Biochemist: The target is 2-dehydropantoate 2-reductase from Weissella viridescens.

Its sequence is: MINSAFSGLSAATNSTFGAVADNQVGVLAALNIINEGLEAGKADNVTFDKMGSIDLNDFKKPADGFTDDQIALVRRMMAASKDLKASMLQDLEKGRKTEVHDINGVIVKAGEEHDIKTPFNDFVVSTVSKAEETGKLPVFDESIATLKDMLK

The starting minibinder is: GDDDDDDDGDDEEEREQEKKSFLFMVSFFGGFDFLLYDFQYEEKLEAAKTPEEKAELEREFEEFLEEMERKEKRYYRVKREMNQ

A model of the two together, with the target as the first chain:
């Protein structure tokens, strides 16, 4: 299965896509993760053509913050698969190594190379890596609290 | 053409950039396309009026899933090539 920007967030919050979609902080975190990917990828000369049915330019963060339409779109996409538990979260539950460094870590590395801050992807990588090392799953409310402070 | 334009010093770099872009797009955004397609498919099924319409939508969704599987196989093949 091809992984997504949402898989790391699902793992880092120990939650289904529906649980993330029901939480405004979770939806805003997802949008920030996507935007960091667009900014870091642009700096790393990644071509952002239309991806199937999606125009990725629709997810760029406006100067005044994400719009209600952007929030609603991400919420609807995740809610369509509300019970989906990402493969990355399933790997953590089984005590397996995840692909977090190949997914969110690629964004972090590109950001470092180009002096672009990627705090939300950093959060996902560090949280999932800690869970890999300790064998203890993240706690939803703790992850949400941290993400809420990062949104300030 | 197959002449000197391919040898202007940028062809290998351009091919490597295309692989880089593909890996980046698939790893980070690939499942994004699936989620939206799945959402649209469910809406279309709800709106379908006949068994024939539903069957066609199911075939289209199965074709999409097969395409996603082929893309995933290509992803891992390209990833191995880049890591040599």
């Amino acid at each position: 299965m091809i992984n997504s920007a949402f898989s790391g967030l699902s793992a880092a919050t120990n939650s289904t896509f529906g649980a993330v979609a029901d939480n405004q902080v979770g939806v805003l975190a997802a949008l920030n993760i996507i935007n960091e990917g667009l900014e870091a990828g642009k700096a790393d000369n990644v071509t952002f053509d239309k991806m199937g049915s999606i125009d990725l330019n629709d997810f760029k963060k406006p100067a005044d913050g994400f719009t209600d339409d952007q929030i609603a779109l991400v919420r609807r996409m995740m809610a369509a698969s509300k019970d989906l538990k990402a493969s990355m979260l399933q790997d953590l539950e089984k005590g397996r190594k995840t692909e977090v460094h190949d997914i969110n870590g690629v964004i972090v590395k590109a950001g470092e190379e180009h002096d672009i801050k990627t705090p939300f992807n950093d959060f996902v990588v560090s949280t999932v890596s800690k869970a890999e090392e300790t064998g203890k799953l993240p706690v939803f409310d703790e992850s949400i609290a941290t993400l809420k402070d990062m949104l300030k | 053409g197959d002449d000197d334009d391919d040898d202007d010093g940028d062809d290998e770099e351009e091919r490597e950039q295309e692989k880089k872009s593909f890996l980046f797009m698939v790893s980070f955004f690939g499942g994004f396309d699936f989620l939206l397609y799945d959402f649209q498919y469910e809406e279309k099924l709800e709106a379908a009026k006949t068994p024939e319409e539903k069957a066609e939508l199911e075939r289209e969704f199965e074709e999409f899933l097969e395409e996603m599987e082929r893309k995933e196989k290509r992803y891992y093949r390209v990833k191995r090539e880049m890591n040599q």

What is the site like?

Structural biologist: It is a largely hydrophobic surface of helices and loops, with charged residues around it. The binder's first helix makes most of the contacts, and its second adds a few. All the structures and outcomes we discuss are computed, not measured.

Biochemist: Each variant builds on the running best. What does aspartate in place of the binder's Gly30 do?

Structural biologist: Predicted affinity is about the same. Either residue, in the first helix, only grazes target Asn3 and Met51. Binder Lys20 loses its salt bridge to target Asp44, and glycine stays.

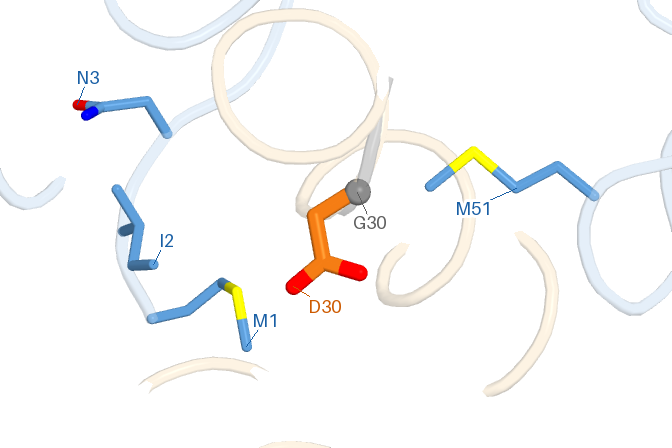
Aspartate (orange) in place of Gly30 (gray), with target Met1, Ile2, Asn3 and Met51 in blue. Each close-up shows one of several predicted models, with close polar atoms joined by dashes; only those that persist from model to model count as bonds in the text.

Biochemist: And arginine in place of Glu72, in the second helix?

Structural biologist: Predicted affinity hardly moves, so glutamate remains. Both rest against target Met1, suggesting that this contact is indifferent to charge.

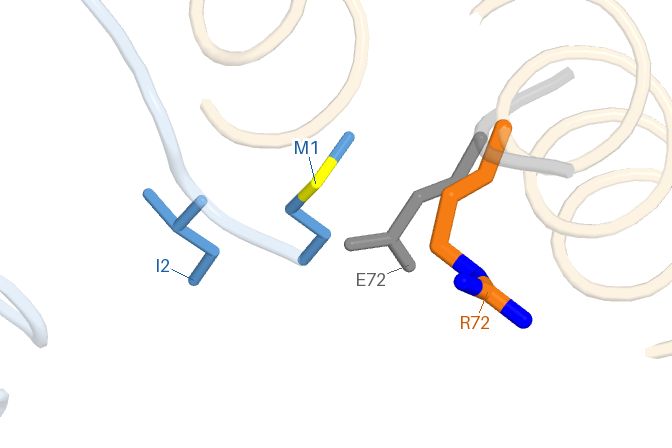
Arginine in place of Glu72, with target Met1 and Ile2.

Biochemist: What about isoleucine in place of Phe24, in the first helix?

Structural biologist: Predicted affinity is higher, making this the running best. Phenylalanine touches target Gly37, Gly41, Val46, Phe48, Val106 and Ile107, while isoleucine keeps only the valines. However, binder Phe28 now reaches target Asn104 and Asn121, and binder Ser27 hydrogen-bonds to target Asp102's backbone. The smaller side chain may let its neighbours settle better.

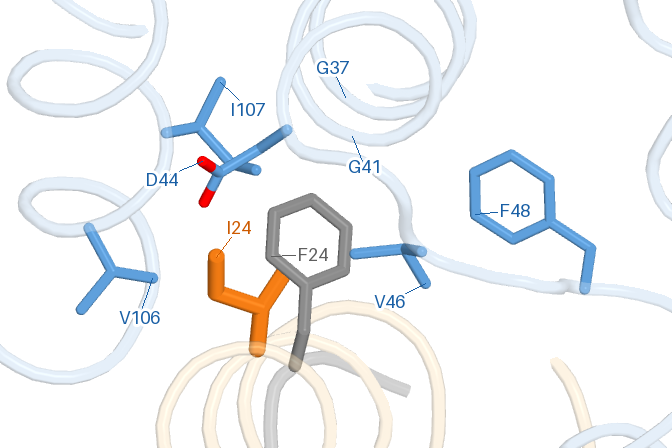
Isoleucine in place of Phe24, with target Val46, Phe48 and Val106.

Biochemist: Tyrosine in place of Phe28, a turn further along?

Structural biologist: That leaves predicted affinity level, and it isn't kept. The ring stays among target Ala5, Gly37, Ile103 and Ile107, adding hydrogen bonds to target Asn121 and the Ile33 backbone. Binder Ser27 loses its hydrogen bond, which may offset the gain.

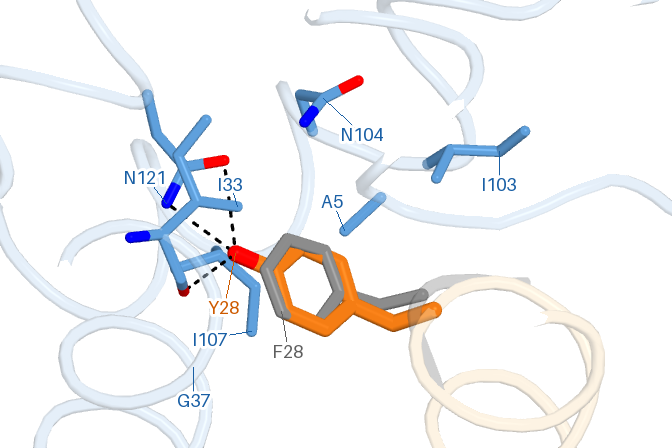
Tyrosine in place of Phe28, with target Ile33, Ile103 and Asn121.

Biochemist: Suppose we combine tryptophan in place of Phe22, aspartate in place of Gly30, alanine in place of Phe39 and glutamate in place of Lys71.

Structural biologist: Predicted affinity is far lower. Alanine gives up phenylalanine's packing against target Leu73, Arg76 and Met77, and glutamate loses lysine's hydrogen bond to target Met51's backbone. Position 22 makes no lasting contact either way, while Asp30 gains a backbone hydrogen bond with target Ser4. The losses at 39 and 71 are plausible causes, but neither is isolated.

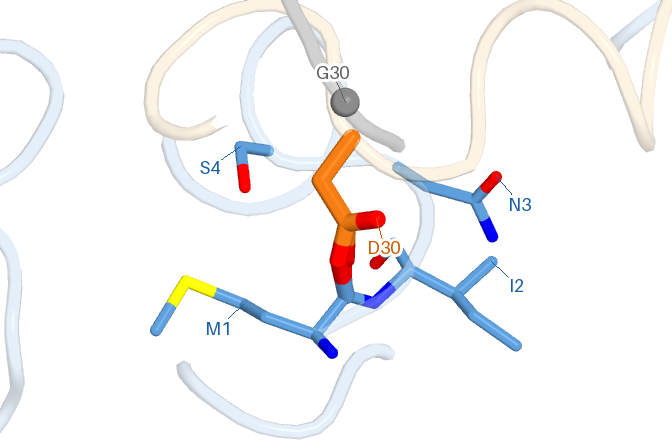
Aspartate in place of Gly30, with target Asn3 and Ser4.

Biochemist: How about arginine in place of Lys79?

Structural biologist: There is no real change in predicted affinity. This second-helix position keeps its salt bridge to target Asp102 and adds one to target Glu99, perhaps too exposed to water to help. Lysine stays.

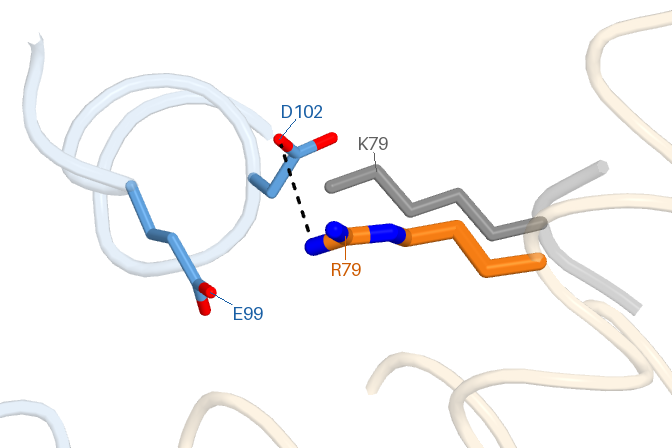
Arginine in place of Lys79, with target Glu99 and Asp102.

Biochemist: Take asparagine in place of Ser21, aspartate in place of Phe28, phenylalanine in place of Leu35 and valine in place of Leu36.

Structural biologist: Predicted affinity is much lower, and the binder cannot be placed reliably, so its new contacts are unknown. Previously, Ser21 met target Val46, Leu35 met target Phe17, and Leu36 lay against target Ile54, Phe59, Leu73 and Met77. Putting a charge in Phe28's greasy pocket is probably costly, though any of these mutations could contribute.

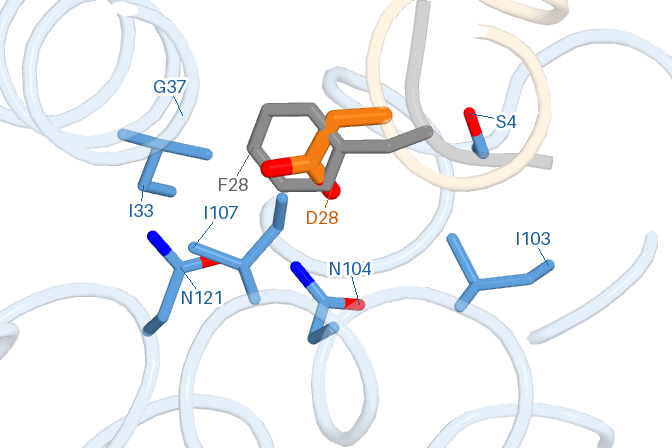
Aspartate in place of Phe28, with target Ile33, Ile103 and Ile107.

Biochemist: And asparagine in place of Ser21, with methionine in place of Phe28, histidine in place of Gly30 and lysine in place of Phe32?

Structural biologist: Again predicted affinity is far lower, with no trustworthy bound arrangement. In the running best, Phe32 nestles among target Phe6, Ile34, Leu56, Phe59 and Met77. Lysine should suit that nonpolar patch poorly, but the ring at 28 disappears too, so the blame cannot be assigned.

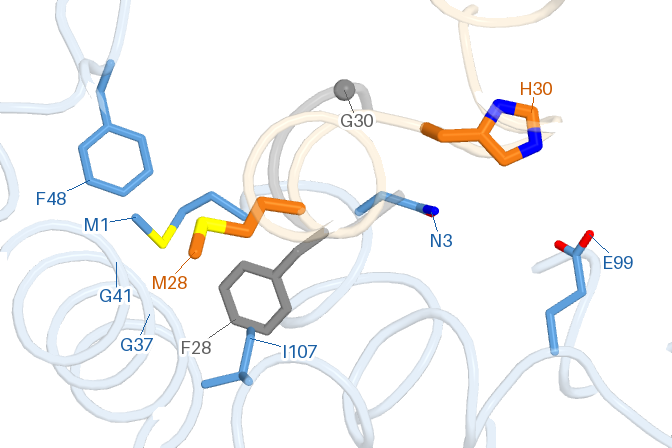
Methionine in place of Phe28 and histidine in place of Gly30, with target Asn3, Gly37 and Ile107.

Biochemist: What happens with valine in place of Asp33 and methionine in place of Leu35?

Structural biologist: The pair gives higher predicted affinity, and both carry forward. Valine trades aspartate's hydrogen bond to target Ser53 for packing against target Met51, Ile54 and Leu56. Methionine keeps target Phe17 and also reaches target Met77. Broader hydrophobic coverage by the first helix probably helps, though neither mutation can be credited alone.

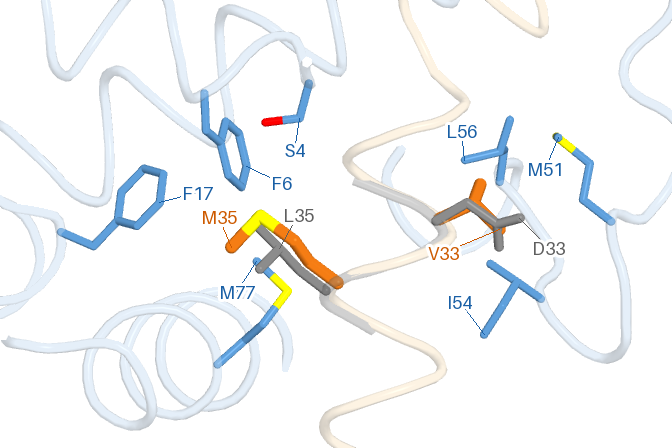
Valine in place of Asp33 and methionine in place of Leu35, with target Phe17, Met51, Ile54 and Met77.

Biochemist: Now alanine in place of Ser27, phenylalanine in place of Val33, tyrosine in place of Leu36 and aspartate in place of Met68?

Structural biologist: This variant has lower predicted affinity. Alanine loses the hydrogen bond to target Asp102, tyrosine loses target Phe59 and Leu73, and aspartate, on the second helix, loses target Met51 and only brushes target Met1. Phenylalanine keeps valine's partners. Poorer packing at 36 and 68 may be responsible.

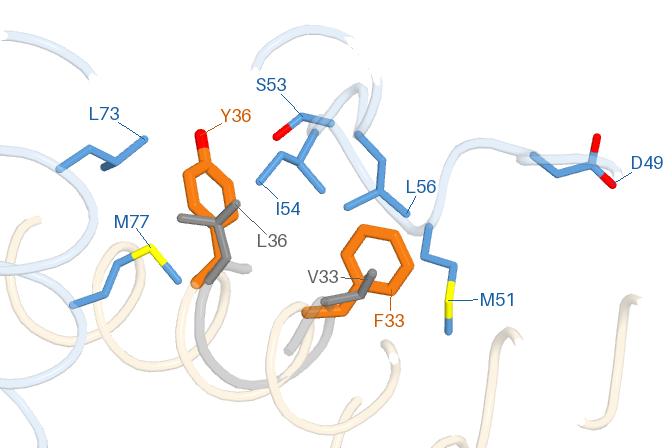
Phenylalanine in place of Val33 and tyrosine in place of Leu36, with target Met51, Ile54, Leu73 and Met77.

Biochemist: Glutamate in place of Ser27, together with tyrosine in place of Phe28?

Structural biologist: Predicted affinity is essentially unchanged, so neither is adopted. Tyrosine again hydrogen-bonds to target Ile33 and Asn121. Glutamate exchanges serine's hydrogen bond for contact with target Ile103, close to the like charge of target Glu99.

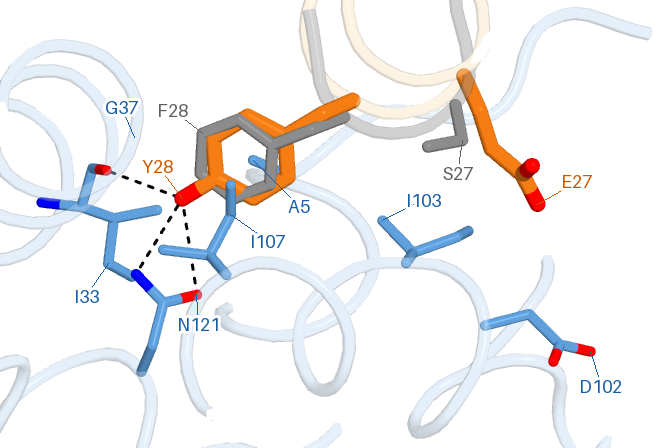
Glutamate in place of Ser27 and tyrosine in place of Phe28, with target Ile33, Ile103 and Asn121.

Biochemist: What of tyrosine in place of Phe28, glutamate in place of Tyr37, serine in place of Asp38 and alanine in place of Glu46?

Structural biologist: Predicted affinity comes out higher, and this becomes the running best. Tyr28 makes the same hydrogen bonds as before. Glu37 retains contact with target Ile54 and adds hydrogen bonds to target Ser53's side chain and backbone. Binder positions 38 and 46 have no persistent contacts before or after. Since tyrosine alone was neutral earlier, Glu37 or the combination may matter.

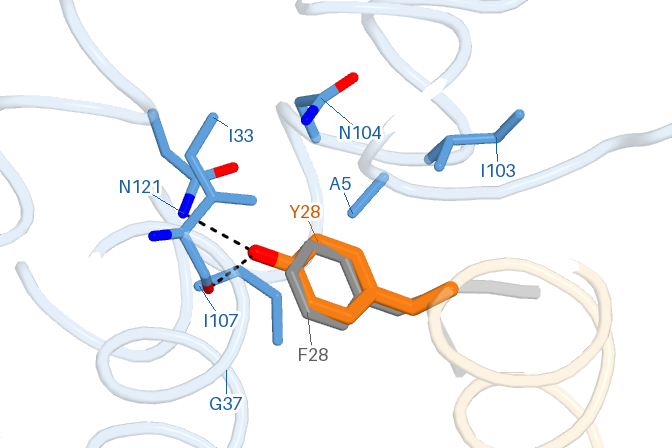
Tyrosine in place of Phe28, with target Ala5, Ile33 and Asn121.

Biochemist: Valine in place of Met25 and phenylalanine in place of Glu67?

Structural biologist: Predicted affinity holds steady, and the running best stands. Valine keeps target Phe48 and Met51 but loses Leu56, which binder Val33 picks up. Phenylalanine swaps a hydrogen bond to target Gly52's backbone for contact with Met51. These trades may cancel.

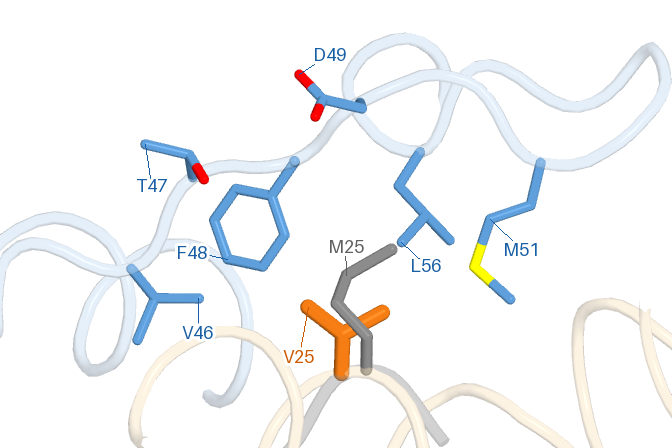
Valine in place of Met25, with target Phe48, Met51 and Leu56.

Biochemist: And serine in place of Gly1, with lysine in place of Tyr76?

Structural biologist: The predicted affinity is similar, and neither is kept. These positions, at the binder's tip and in its second helix, make no stable target contact before or after.

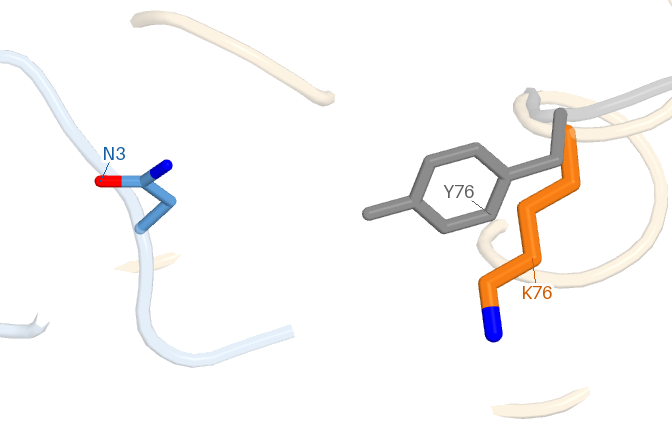
Lysine in place of Tyr76, with target Asn3.

Biochemist: Consider tryptophan in place of Tyr28, leucine in place of Met35, leucine in place of Phe39 and phenylalanine in place of Lys79.

Structural biologist: Here predicted affinity is far lower. Tryptophan occupies the pocket and hydrogen-bonds to target Ile103's backbone, but loses tyrosine's hydrogen bonds. Leu35 loses target Phe17, Leu39 loses target Leu73 and Ala80, and Phe79 cannot form the salt bridge to target Asp102. Several losses probably add up.

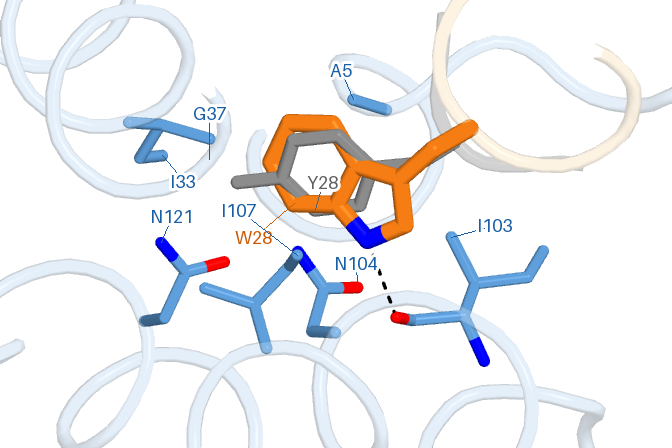
Tryptophan in place of Tyr28, with target Ile33, Ile103 and Asn121.

Biochemist: What about glutamate in place of Ser27 by itself?

Structural biologist: It makes little difference to predicted affinity, so serine stays. Serine now only skims the target. Glutamate leans on target Ile103 but approaches target Glu99, so repulsion may offset the packing.

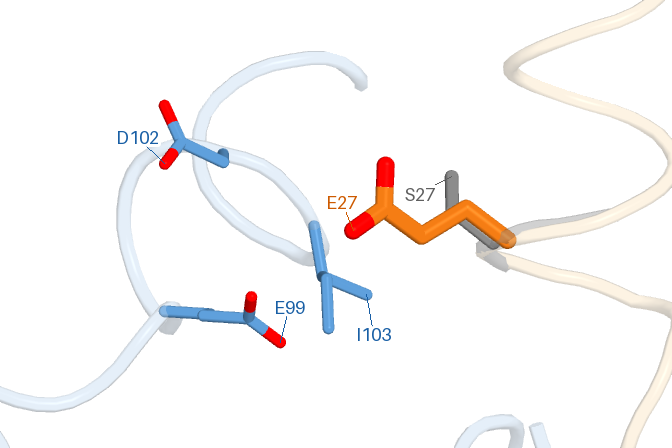
Glutamate in place of Ser27, with target Glu99, Asp102 and Ile103.

Biochemist: Which design is best overall?

Structural biologist: The one carrying Ile24, Tyr28, Val33, Met35, Glu37, Ser38 and Ala46. Its predicted affinity is far higher than the starting design's, and its interface is modelled with confidence.

Its sequence is: GDDDDDDDGDDEEEREQEKKSFLIMVSYFGGFVFMLESFQYEEKLAAAKTPEEKAELEREFEEFLEEMERKEKRYYRVKREMNQ

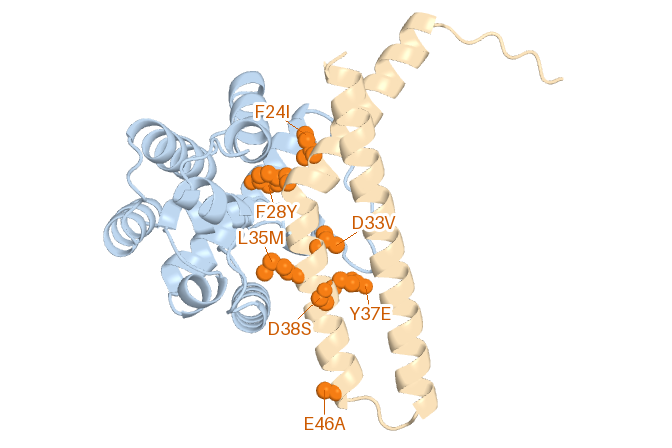
The final complex, with the target pale blue, the binder pale orange and side chains that differ from the start as orange spheres.

Biochemist: So what does this target want from a binder?

Structural biologist: The predictions favor a helix with a broad hydrophobic face. Binder position 28 suits phenylalanine or tyrosine, between target Ala5, Ile103 and Ile107. Binder Phe29, Phe32, Leu36 and Phe39 cover the surface from target Leu38 and Leu56 to Leu73 and Met77. Isoleucine is preferred to phenylalanine at 24, and Val33 with Met35 extends the packing. Around the edge, binder Glu37 hydrogen-bonds to target Ser53, while binder Lys20, Glu43 and Lys79 pair with target Asp44, Arg76 and Asp102, respectively.

They argue against charges at 28 or 32, smaller side chains at 39 and replacing Leu36, although those warnings all come from combined mutations. An extra hydrogen bond or salt bridge alone need not raise predicted affinity.